Substitutions in an antibody against an ACT domain-containing protein

The target is an ACT domain-containing protein from Telmatospirillum.

Target sequence, whose residues appear without a prefix: MNAALPPTLTTHLVSVVADADPGLLARLSGVLARLEILPLQIYSRLHQDAERRGGQADDNSAHLEIDLYLSAASAGNKDRLVALLRAMVGVESVATSA

Starting antibody Fv, with heavy (H:) and light (L:) chains each numbered sequentially: VH: QVQLVQSGAEVKKPGSSVKVSCKASGGNISIDPISWVRQAPGQGLEWMGWILLLFGWTNYAQKFQGRVIITADESSNTAYMELNSLKSEDTAVYYCAKDINLRDSDGDYHNGRALDIWGQGTMVTVSS VL: DIVLTQTPLSLPVSLGDQASISCRSSQSLVGSLGNTYLHWYLQKPGQSPKLLIYKVSNRASGVPDRFSGSGSGTDFTLKISRVEAEDLGVYFCSQGFKSMRATFGAGTKLELK

Co-folded model of the target and the binder:
């Protein structure tokens, strides 16, 4: 019996790829608060890139992946959330599920 | 399909200001970043800044910081670019352009700064 | 800011030729998941720029398959397999990665010999 994770029929996923910046989570929480969105679940994972991509002098060895699981009630603001996240400093990309 | 229609050509004197409008039709652009890009005669493209009409978030190129003001009226689906303290070097065609909004069934990332829809351009001539 | 260097600045061609245009970035444009944020535009005489290719190799809607893009990291190429009269104009590469600010290459003018 695991009631903490499985989304309901109407759960929406927003996935964020961003710089490994400690301030990013605070900025993301501010956007959620501004839109009055309370996610069902937030998963944040710090990835250390074992295989560096093109940058030896630049420290691009790590990034954040953040998954936001939204209720159907919050989905009315999903497009606004995506727009604000795409405009946020440190965010590389935002993806959504249907 | 969204279309961006800009205000008409302007002739200005040095030291004055110009404000160019960019109105969207055929769709709401409140959640799409709108960039302003200029092109002096015979020259390349120069990005000036962008606005997200939702909440009026802006970002300006360093060169224009302090001289450019980008605003929006979300209710009329219109963005504006104002350039102050005009010089002859500011003579150019000014474009507005909308970032691509990539979305598909695979949950593709919404990445910006690929400008897929452009206004027709507004010629601004600054002459003494 | 990221600097994009295009070569050549002028490319004279005959109709039906294959054409190749280069863009070099001062920094890698590869993101954390392997996407690469390099785009190409065509500006025909007297017209606004039009998006041609986004993210290196993806053709925008309505762009013929004689246009192809390739490259990795810092070096990118736009190819036209058979130049047609409607392809004449100025080609720009661009990026909007890292600083959230777009920059453009200086342009390559594709023109008849």
């Amino acid at each position: 019996m695991n009631a903490a994770l499985p989304p309901t029929l109407t759960t929406h996923l927003v996935s964020v790829v961003a710089d490994a910046d400690p301030g990013l989570l605070a900025r993301l929480s501010g956007v959620l608060a501004r839109l009055e969105i309370l996610p069902l679940q937030i998963y944040s994972r710090l990835h250390q890139d074992a295989e560096r991509r093109g940058g030896q002098a630049d420290d691009n060895s790590a990034h954040l992946e953040i998954d936001l699981y939204l209720s159907a009630a919050s989905a009315g603001n999903k497009d606004r959330l995506v727009a604000l996240l795409r405009a946020m400093v440190g965010v590389e990309s935002v993806a959504t599920s249907a | 399909q969204v279309q961006l229609v800009q205000s008409g050509a302007e002739v200005k004197k040095p030291g004055s200001s110009v404000k160019v409008s960019c109105k969207a039709s055929g769709g709401n652009i409140s959640i799409d970043p709108i960039s302003w890009v200029r092109q002096a005669p015979g020259q390349g493209l120069e990005w000036m800044g962008w606005i997200l009409l939702l909440f009026g978030w802006t970002n300006y190129a360093q060169k224009f910081q302090g001289r450019v003001i980008i605003t929006a009226d979300e209710s009329s689906n219109t963005a504006y670019m104002e350039l102050n303290s005009l010089k002859s070097e500011d003579t150019a065609v000014y474009y507005c352009a909308k970032d691509i909004n990539l979305r598909d069934s695979d949950g593709d990332y919404h990445n910006g700064r690929a400008l897929d829809i452009w206004g027709q351009g507004t010629m601004v001539t600054v002459s003494s | 800011d990221i600097v994009l260097t295009q070569t050549p600045l002028s490319l004279p061609v005959s109709l039906g030729d294959q054409a190749s245009i280069s863009c070099r970035s001062s920094q890698s444009l590869v993101g954390s998941l392997g996407n690469t944020y390099l785009h190409w535009y065509l500006q025909k005489p007297g017209q606004s720029p039009k998006l041609l290719i986004y993210k290196v190799s993806n053709r925008a809607s309505g762009v013929p398959d004689r246009f192809s893009g390739s490259g990795s990291g810092t070096d990118f190429t736009l190819k036209i397999s058979r130049v047609e009269a409607e392809d004449l104009g100025v080609y720009f590469c661009s990026q909007g990665f890292k600083s959230m600010r777009a920059t453009f290459g200086a342009g390559t003018k594709l023109e008849l010999k």

All structures and effects described here come from computation, not from experiment.

We begin with H:L52H and H:L54Y in CDR-H2. In this mutant, predicted recognition of the target is poorer than in the starting design, which remains our incumbent, the best design so far. Both leucines lie against a target helix, H:L52 at A83 and L84, and H:L54 at R80 and L84. The mutant cannot be placed reliably, so we can only infer that bulkier, more polar rings suit this greasy patch poorly.

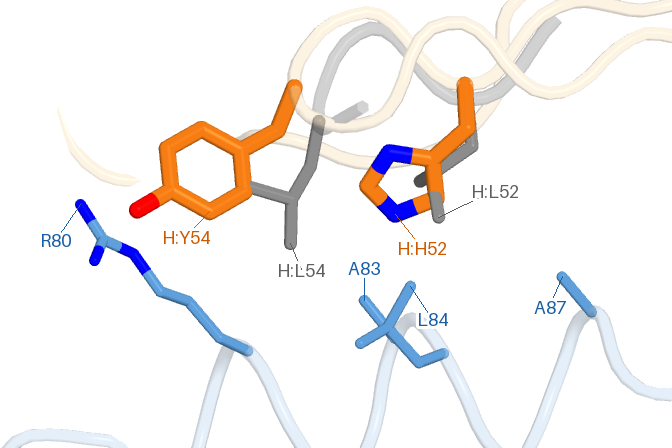
H:L52H and H:L54Y laid onto the earlier pose near R80, A83, L84 and A87, with old side chains gray, new ones orange and target residues blue. The close-ups each come from a single predicted structure, whose polar contacts are dashed; the text counts only contacts that most of the models share.

Next we evaluate H:I31V with H:I100K, which neither helps nor hurts predicted binding. In CDR-H1, the shorter valine keeps the isoleucine's contact with A83 but no longer reaches D79. In CDR-H3, H:K100 only grazes R86, as its predecessor does. With so little changed at either site, we keep the incumbent.

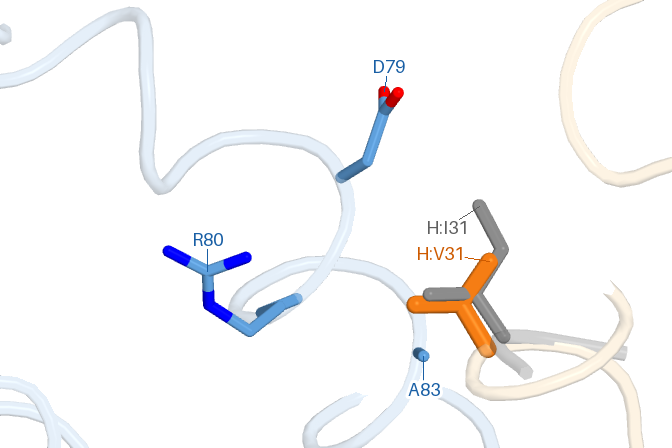
H:I31V beside D79, R80 and A83.

The mutant carrying H:I31Y and L:M100K outperforms the incumbent in predicted binding. The tyrosine retains D79 and A83, extends along R80 and adds a hydrogen bond to R86 involving backbone. In CDR-L3, a methionine that only skims the target becomes a lysine forming a salt bridge with D19, while nearby L:K98 gains a backbone-to-backbone hydrogen bond with G90. Broader coverage of the helix and charge pairing are both plausible reasons, and we carry both substitutions forward.

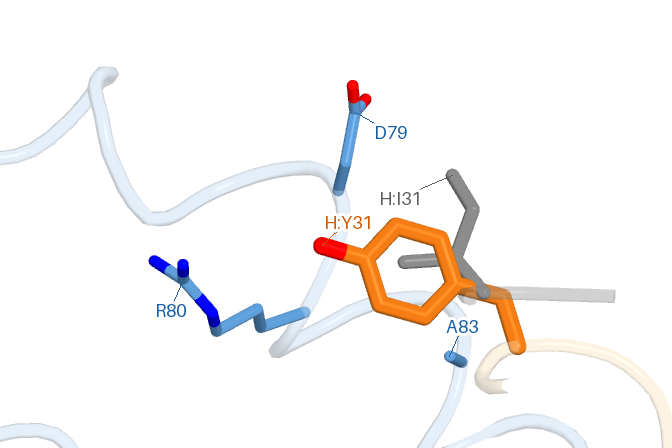
H:I31Y beside D79, R80 and A83.

Incorporating H:D99H and L:S99E is expected to reduce affinity. In the incumbent, L:S99 hydrogen-bonds to the backbone of R86; the longer, charged glutamate engages N60 instead. H:D99 brushes R86, and its replacement brushes V89. The pose shifts, costing H:W50 its contact with A87, H:L52 its contact with L84 and H:D32 its salt bridge with R86. The new contacts apparently cannot compensate, and the incumbent stays.

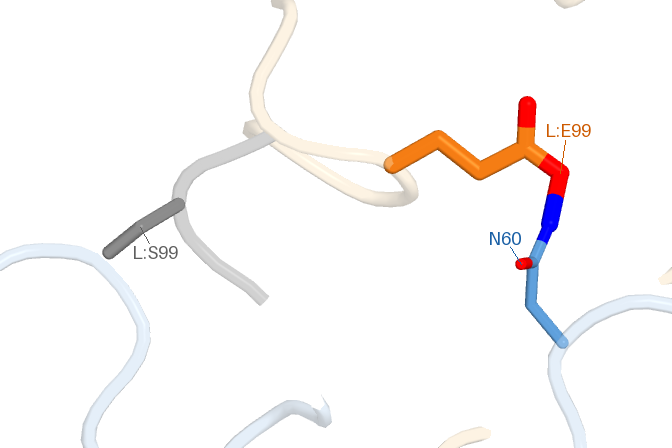
L:S99E near N60, with the old binder laid onto the new pose.

With H:D32Y and H:P33L in CDR-H1, the binder is predicted to hold the target much less firmly. Tyrosine cannot reproduce the salt bridge between H:D32 and R86, and leucine replaces a proline that lies just within reach of that arginine. No dependable pose emerges. Lost charge pairing, crowding or an altered loop could each be responsible, and we drop both substitutions.

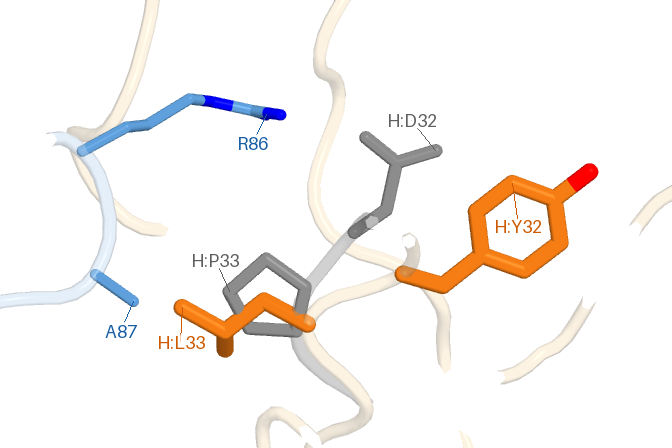
H:D32Y and H:P33L laid onto the earlier pose near R86 and A87.

Now take H:N59R, H:I100L and L:K98G. Against the incumbent, this mutant likely loses on predicted binding, and by a wide margin. H:N59 is only marginally in contact with V89, and H:I100 makes a backbone-mediated hydrogen bond with R86. L:K98 does more, pairing with D19, bonding to G90 and lying against G90 and E92. Removing its side chain is a natural suspect, but without a trustworthy pose we cannot assign blame.

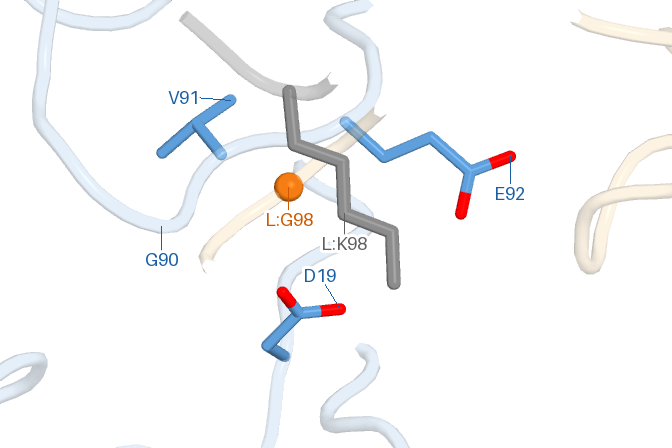
L:K98G near D19, G90, V91 and E92.

In the mutant with H:P33I and H:N111V, predicted recognition is improved over the incumbent. Isoleucine rests against A87, where proline offers only a glancing contact with R86. In CDR-H3, valine gives up the asparagine's hydrogen bonds to the backbone of R86 and V91, but nestles against R86, V91 and E92 and keeps the backbone pairing with E92. H:R113 now bonds to the backbone of R86, while the H:D32 salt bridge disappears. Closer nonpolar fit seems to outweigh the polar losses, and this mutant becomes the incumbent.

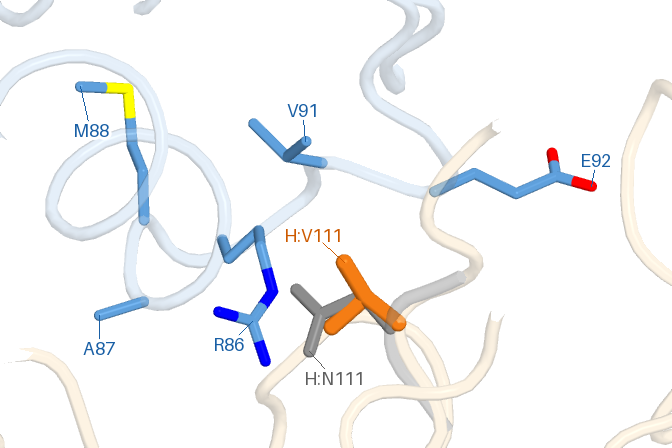
H:N111V among R86, A87, M88, V91 and E92.

We then evaluate H:L54Q with L:S99T, which badly hurts predicted binding. Glutamine keeps R80 but loses the leucine's hydrophobic contact with L84. Threonine, although it retains a hydroxyl, loses the serine's bond to the backbone of R86 and merely grazes V89. Neighboring L:K98 also lets go of G90. Both the helix contact and the CDR-L3 arrangement suffer, so either substitution could matter.

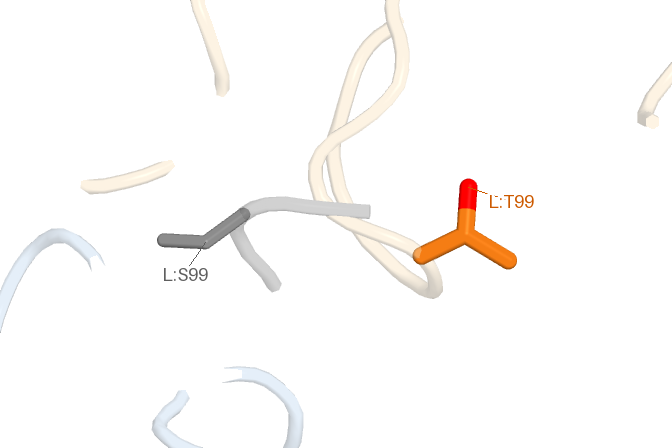
L:S99T, with the old binder laid onto the new pose and no target residue close enough to draw.

The H:I33H and L:S99L mutant greatly underperforms the incumbent in predicted binding. It puts a polar ring where isoleucine meets A87, and a hydrocarbon where serine bonds to the backbone of R86. Each swap plausibly mismatches its surroundings, though the model settles on no reliable pose to show us how.

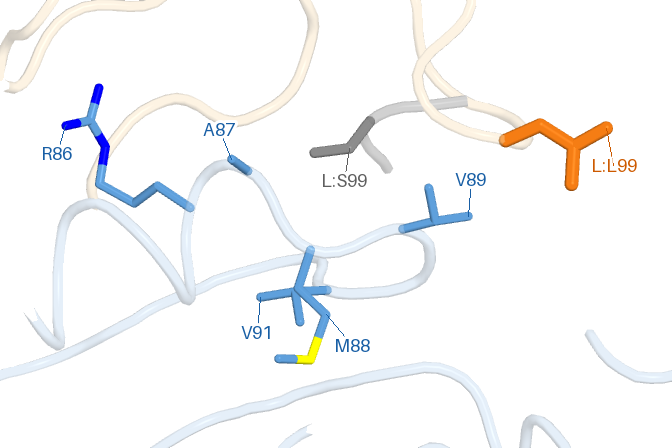
L:S99L laid onto the earlier pose near R86, A87, M88, V89 and V91.

Incorporating H:I33V and H:L52T is expected to reduce affinity sharply. Both side chains get shorter. Valine scarcely reaches A87, and threonine scarcely reaches A83, L84 and A87, all of which the leucine covers. Alanines protrude very little, so the binder probably has to supply the reach that fills this space. We keep the longer pair.

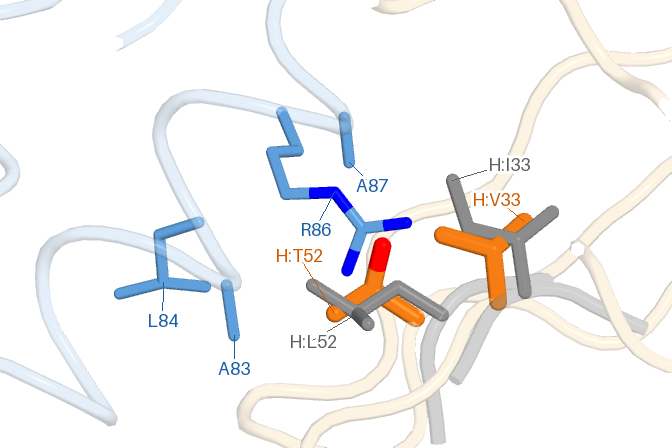
H:I33V and H:L52T facing A83, L84, R86 and A87.

With H:D108T, L:V56A and L:F97Y, the binder is predicted to hold the target more firmly. In CDR-H3, an aspartate lying against A95 becomes a threonine that only brushes the strand from S93 to A95. Neither light-chain position, in CDR-L2 and CDR-L3, makes steady contact before or after. Elsewhere, L:Y37 gains a hydrogen bond to the backbone of E92. These contacts do not clearly explain the gain, but all three substitutions enter the incumbent.

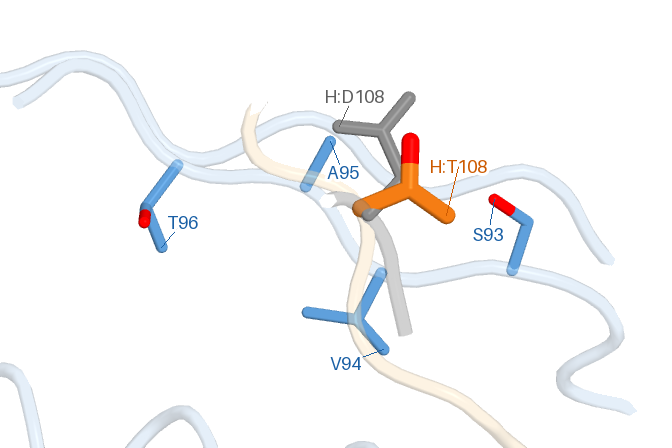
H:D108T alongside S93, V94, A95 and T96.

Consider H:N28S, H:W57I and L:S99N. Against the incumbent, this mutant likely ties on predicted binding. Position H:28 stays out of steady contact. In CDR-H2, the tryptophan spans V31, L84, A87 and M88, whereas isoleucine only skims R34 and L84. The asparagine at L:99 preserves the bond to the backbone of R86, adds another to that of M88, and touches A87 and M88. A gain there may offset the lost ring; the incumbent stays.

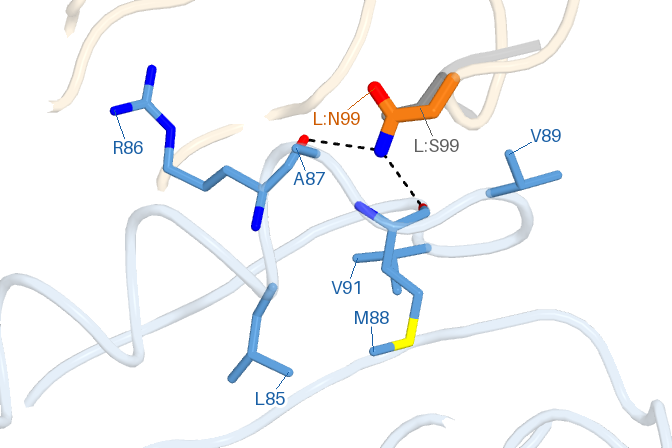
L:S99N beside L85 through V89 and V91.

In the mutant with just H:W57I and L:S99N, predicted recognition is again about equal to the incumbent's. Isoleucine again gives up most of the tryptophan's coverage, and asparagine again bonds to the backbone of R86 and M88. So H:N28S appears to contribute little, as we would expect away from the interface.

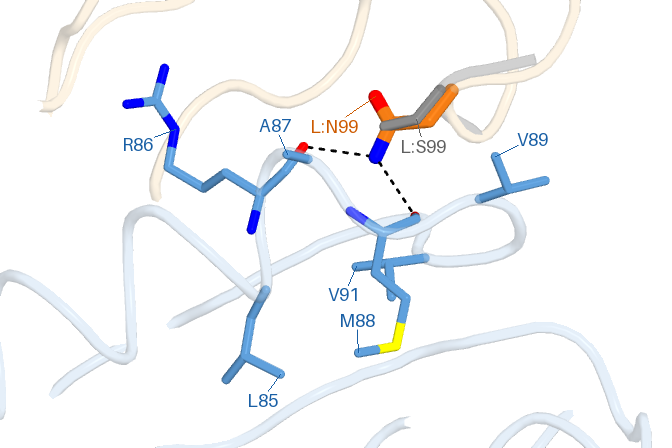
L:S99N near R86, A87, M88 and their neighbors.

We also evaluate H:W57I and L:S99N together with H:I100L, which neither helps nor hurts predicted binding relative to the incumbent. The first two behave as before, and leucine keeps the isoleucine's hydrogen bond with R86. Backbone involvement may explain why side-chain shape matters so little here. It also suggests that H:I100L was not the main problem when it accompanied H:N59R and L:K98G.

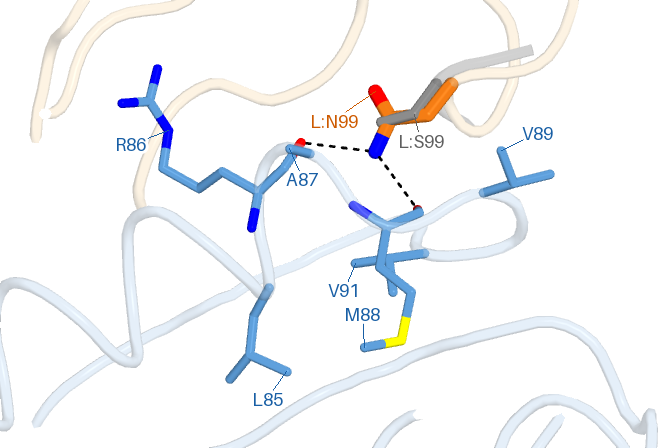
L:S99N with L85, R86, A87, M88, V89 and V91.

The mutant carrying H:I100V, L:S28T and L:Y37W parallels the incumbent in predicted binding. Valine likewise retains the bond with R86. In CDR-L1, position L:28 has no steady contact either way, while tryptophan loses the tyrosine's hydrogen bond to the backbone of E92 and hardly meets that residue. That bond therefore looks dispensable in this combination, though we keep the incumbent.

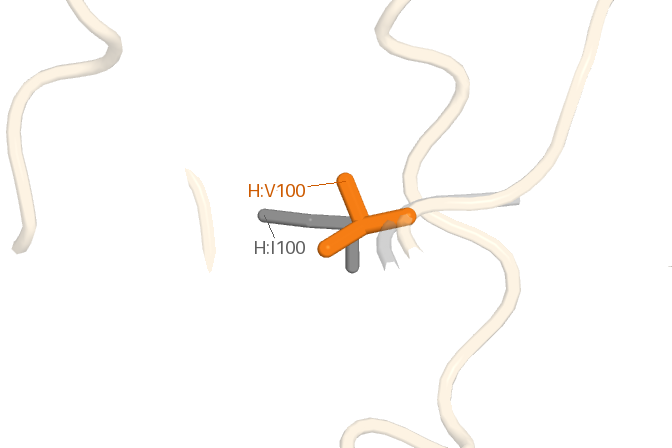
H:I100V, with no target residue close enough to draw.

Incorporating H:L52Y and H:F55G is expected to reduce affinity greatly. Tyrosine still covers A83, L84 and A87. Glycine, however, removes the ring that lies across R34, L35 and L84, leaving only a backbone hydrogen bond with R34, and H:L54 loses L84 as well. Uncovering this hydrophobic patch is the likelier cause, although the larger tyrosine may also displace the loop.

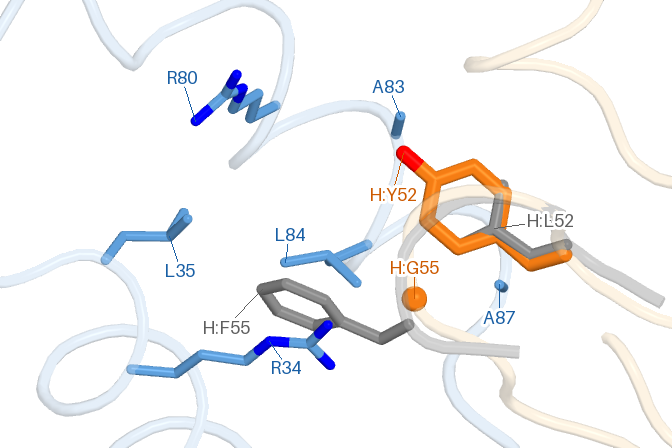
H:L52Y and H:F55G facing R34, L35, R80, A83, L84 and A87.

With H:Y31V, H:R113L and L:L33R, the binder is predicted to hold the target about as firmly as the incumbent does. Valine keeps R80 and A83 but loses D79, and leucine abandons the arginine's bond to the backbone of R86. In CDR-L1, L:R33 trades contact with V17 for a salt bridge with E65, keeping the backbone bond with E92. Gains and losses may cancel, and the incumbent stands.

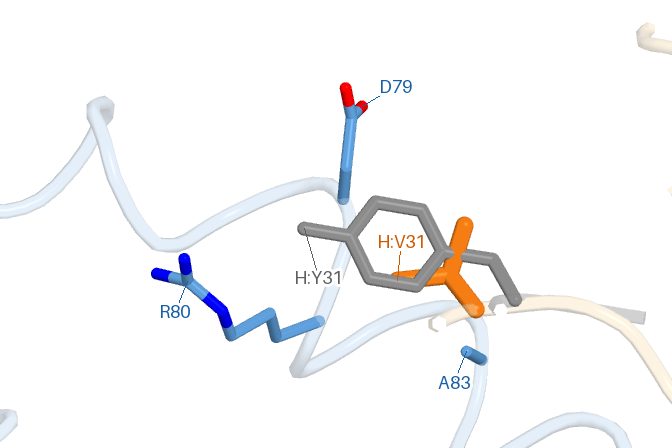
H:Y31V beside D79, R80 and A83.

Our best design overall thus carries H:I31Y, H:P33I, H:D108T, H:N111V, L:V56A, L:F97Y and L:M100K. It is predicted to bind far better than the starting antibody, with a confidently modelled interface.

Final sequence: VH: QVQLVQSGAEVKKPGSSVKVSCKASGGNISYDIISWVRQAPGQGLEWMGWILLLFGWTNYAQKFQGRVIITADESSNTAYMELNSLKSEDTAVYYCAKDINLRDSDGTYHVGRALDIWGQGTMVTVSS VL: DIVLTQTPLSLPVSLGDQASISCRSSQSLVGSLGNTYLHWYLQKPGQSPKLLIYKASNRASGVPDRFSGSGSGTDFTLKISRVEAEDLGVYFCSQGYKSKRATFGAGTKLELK

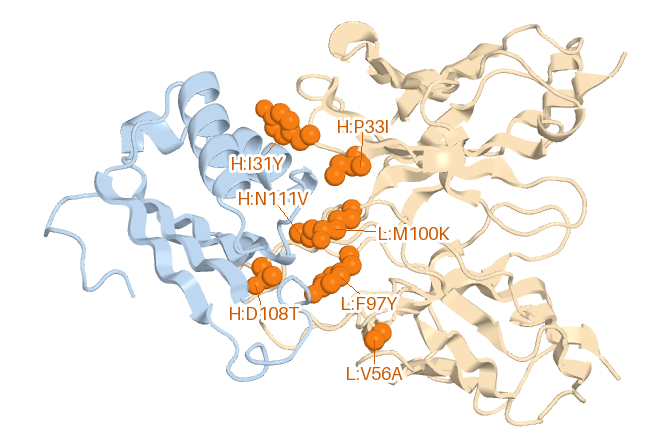
The final complex, with the target pale blue, the binder pale orange and side chains that differ from the start as orange spheres.

So what does this target want? Remembering that these substitutions come in groups, the predictions favor hydrophobic cover over A83, L84 and A87 and neighboring L35: isoleucine at H:33, leucines at H:52 and H:54, phenylalanine at H:55 and tryptophan at H:50. Tyrosine at H:31 and tryptophan at H:57 extend that cover, though smaller residues can tie when other changes accompany them.

Along R86 and the strand from E92 to T96, the predictions favor hydrogen bonds involving backbone, supported by H:R103 and H:Y109, with a compact nonpolar valine at H:111. Position H:100 is permissive. In the light chain, they favor lysines at L:98 and L:100 facing D19, and serine at L:99, or asparagine in the combinations tried, to bond to the backbone of R86.

What they disfavor are mutants that shorten the side chains at H:33 and H:52, put polar groups over the hydrophobic helix face, strip H:55 or L:98 to glycine, or give L:99 a residue that loses its bond to R86.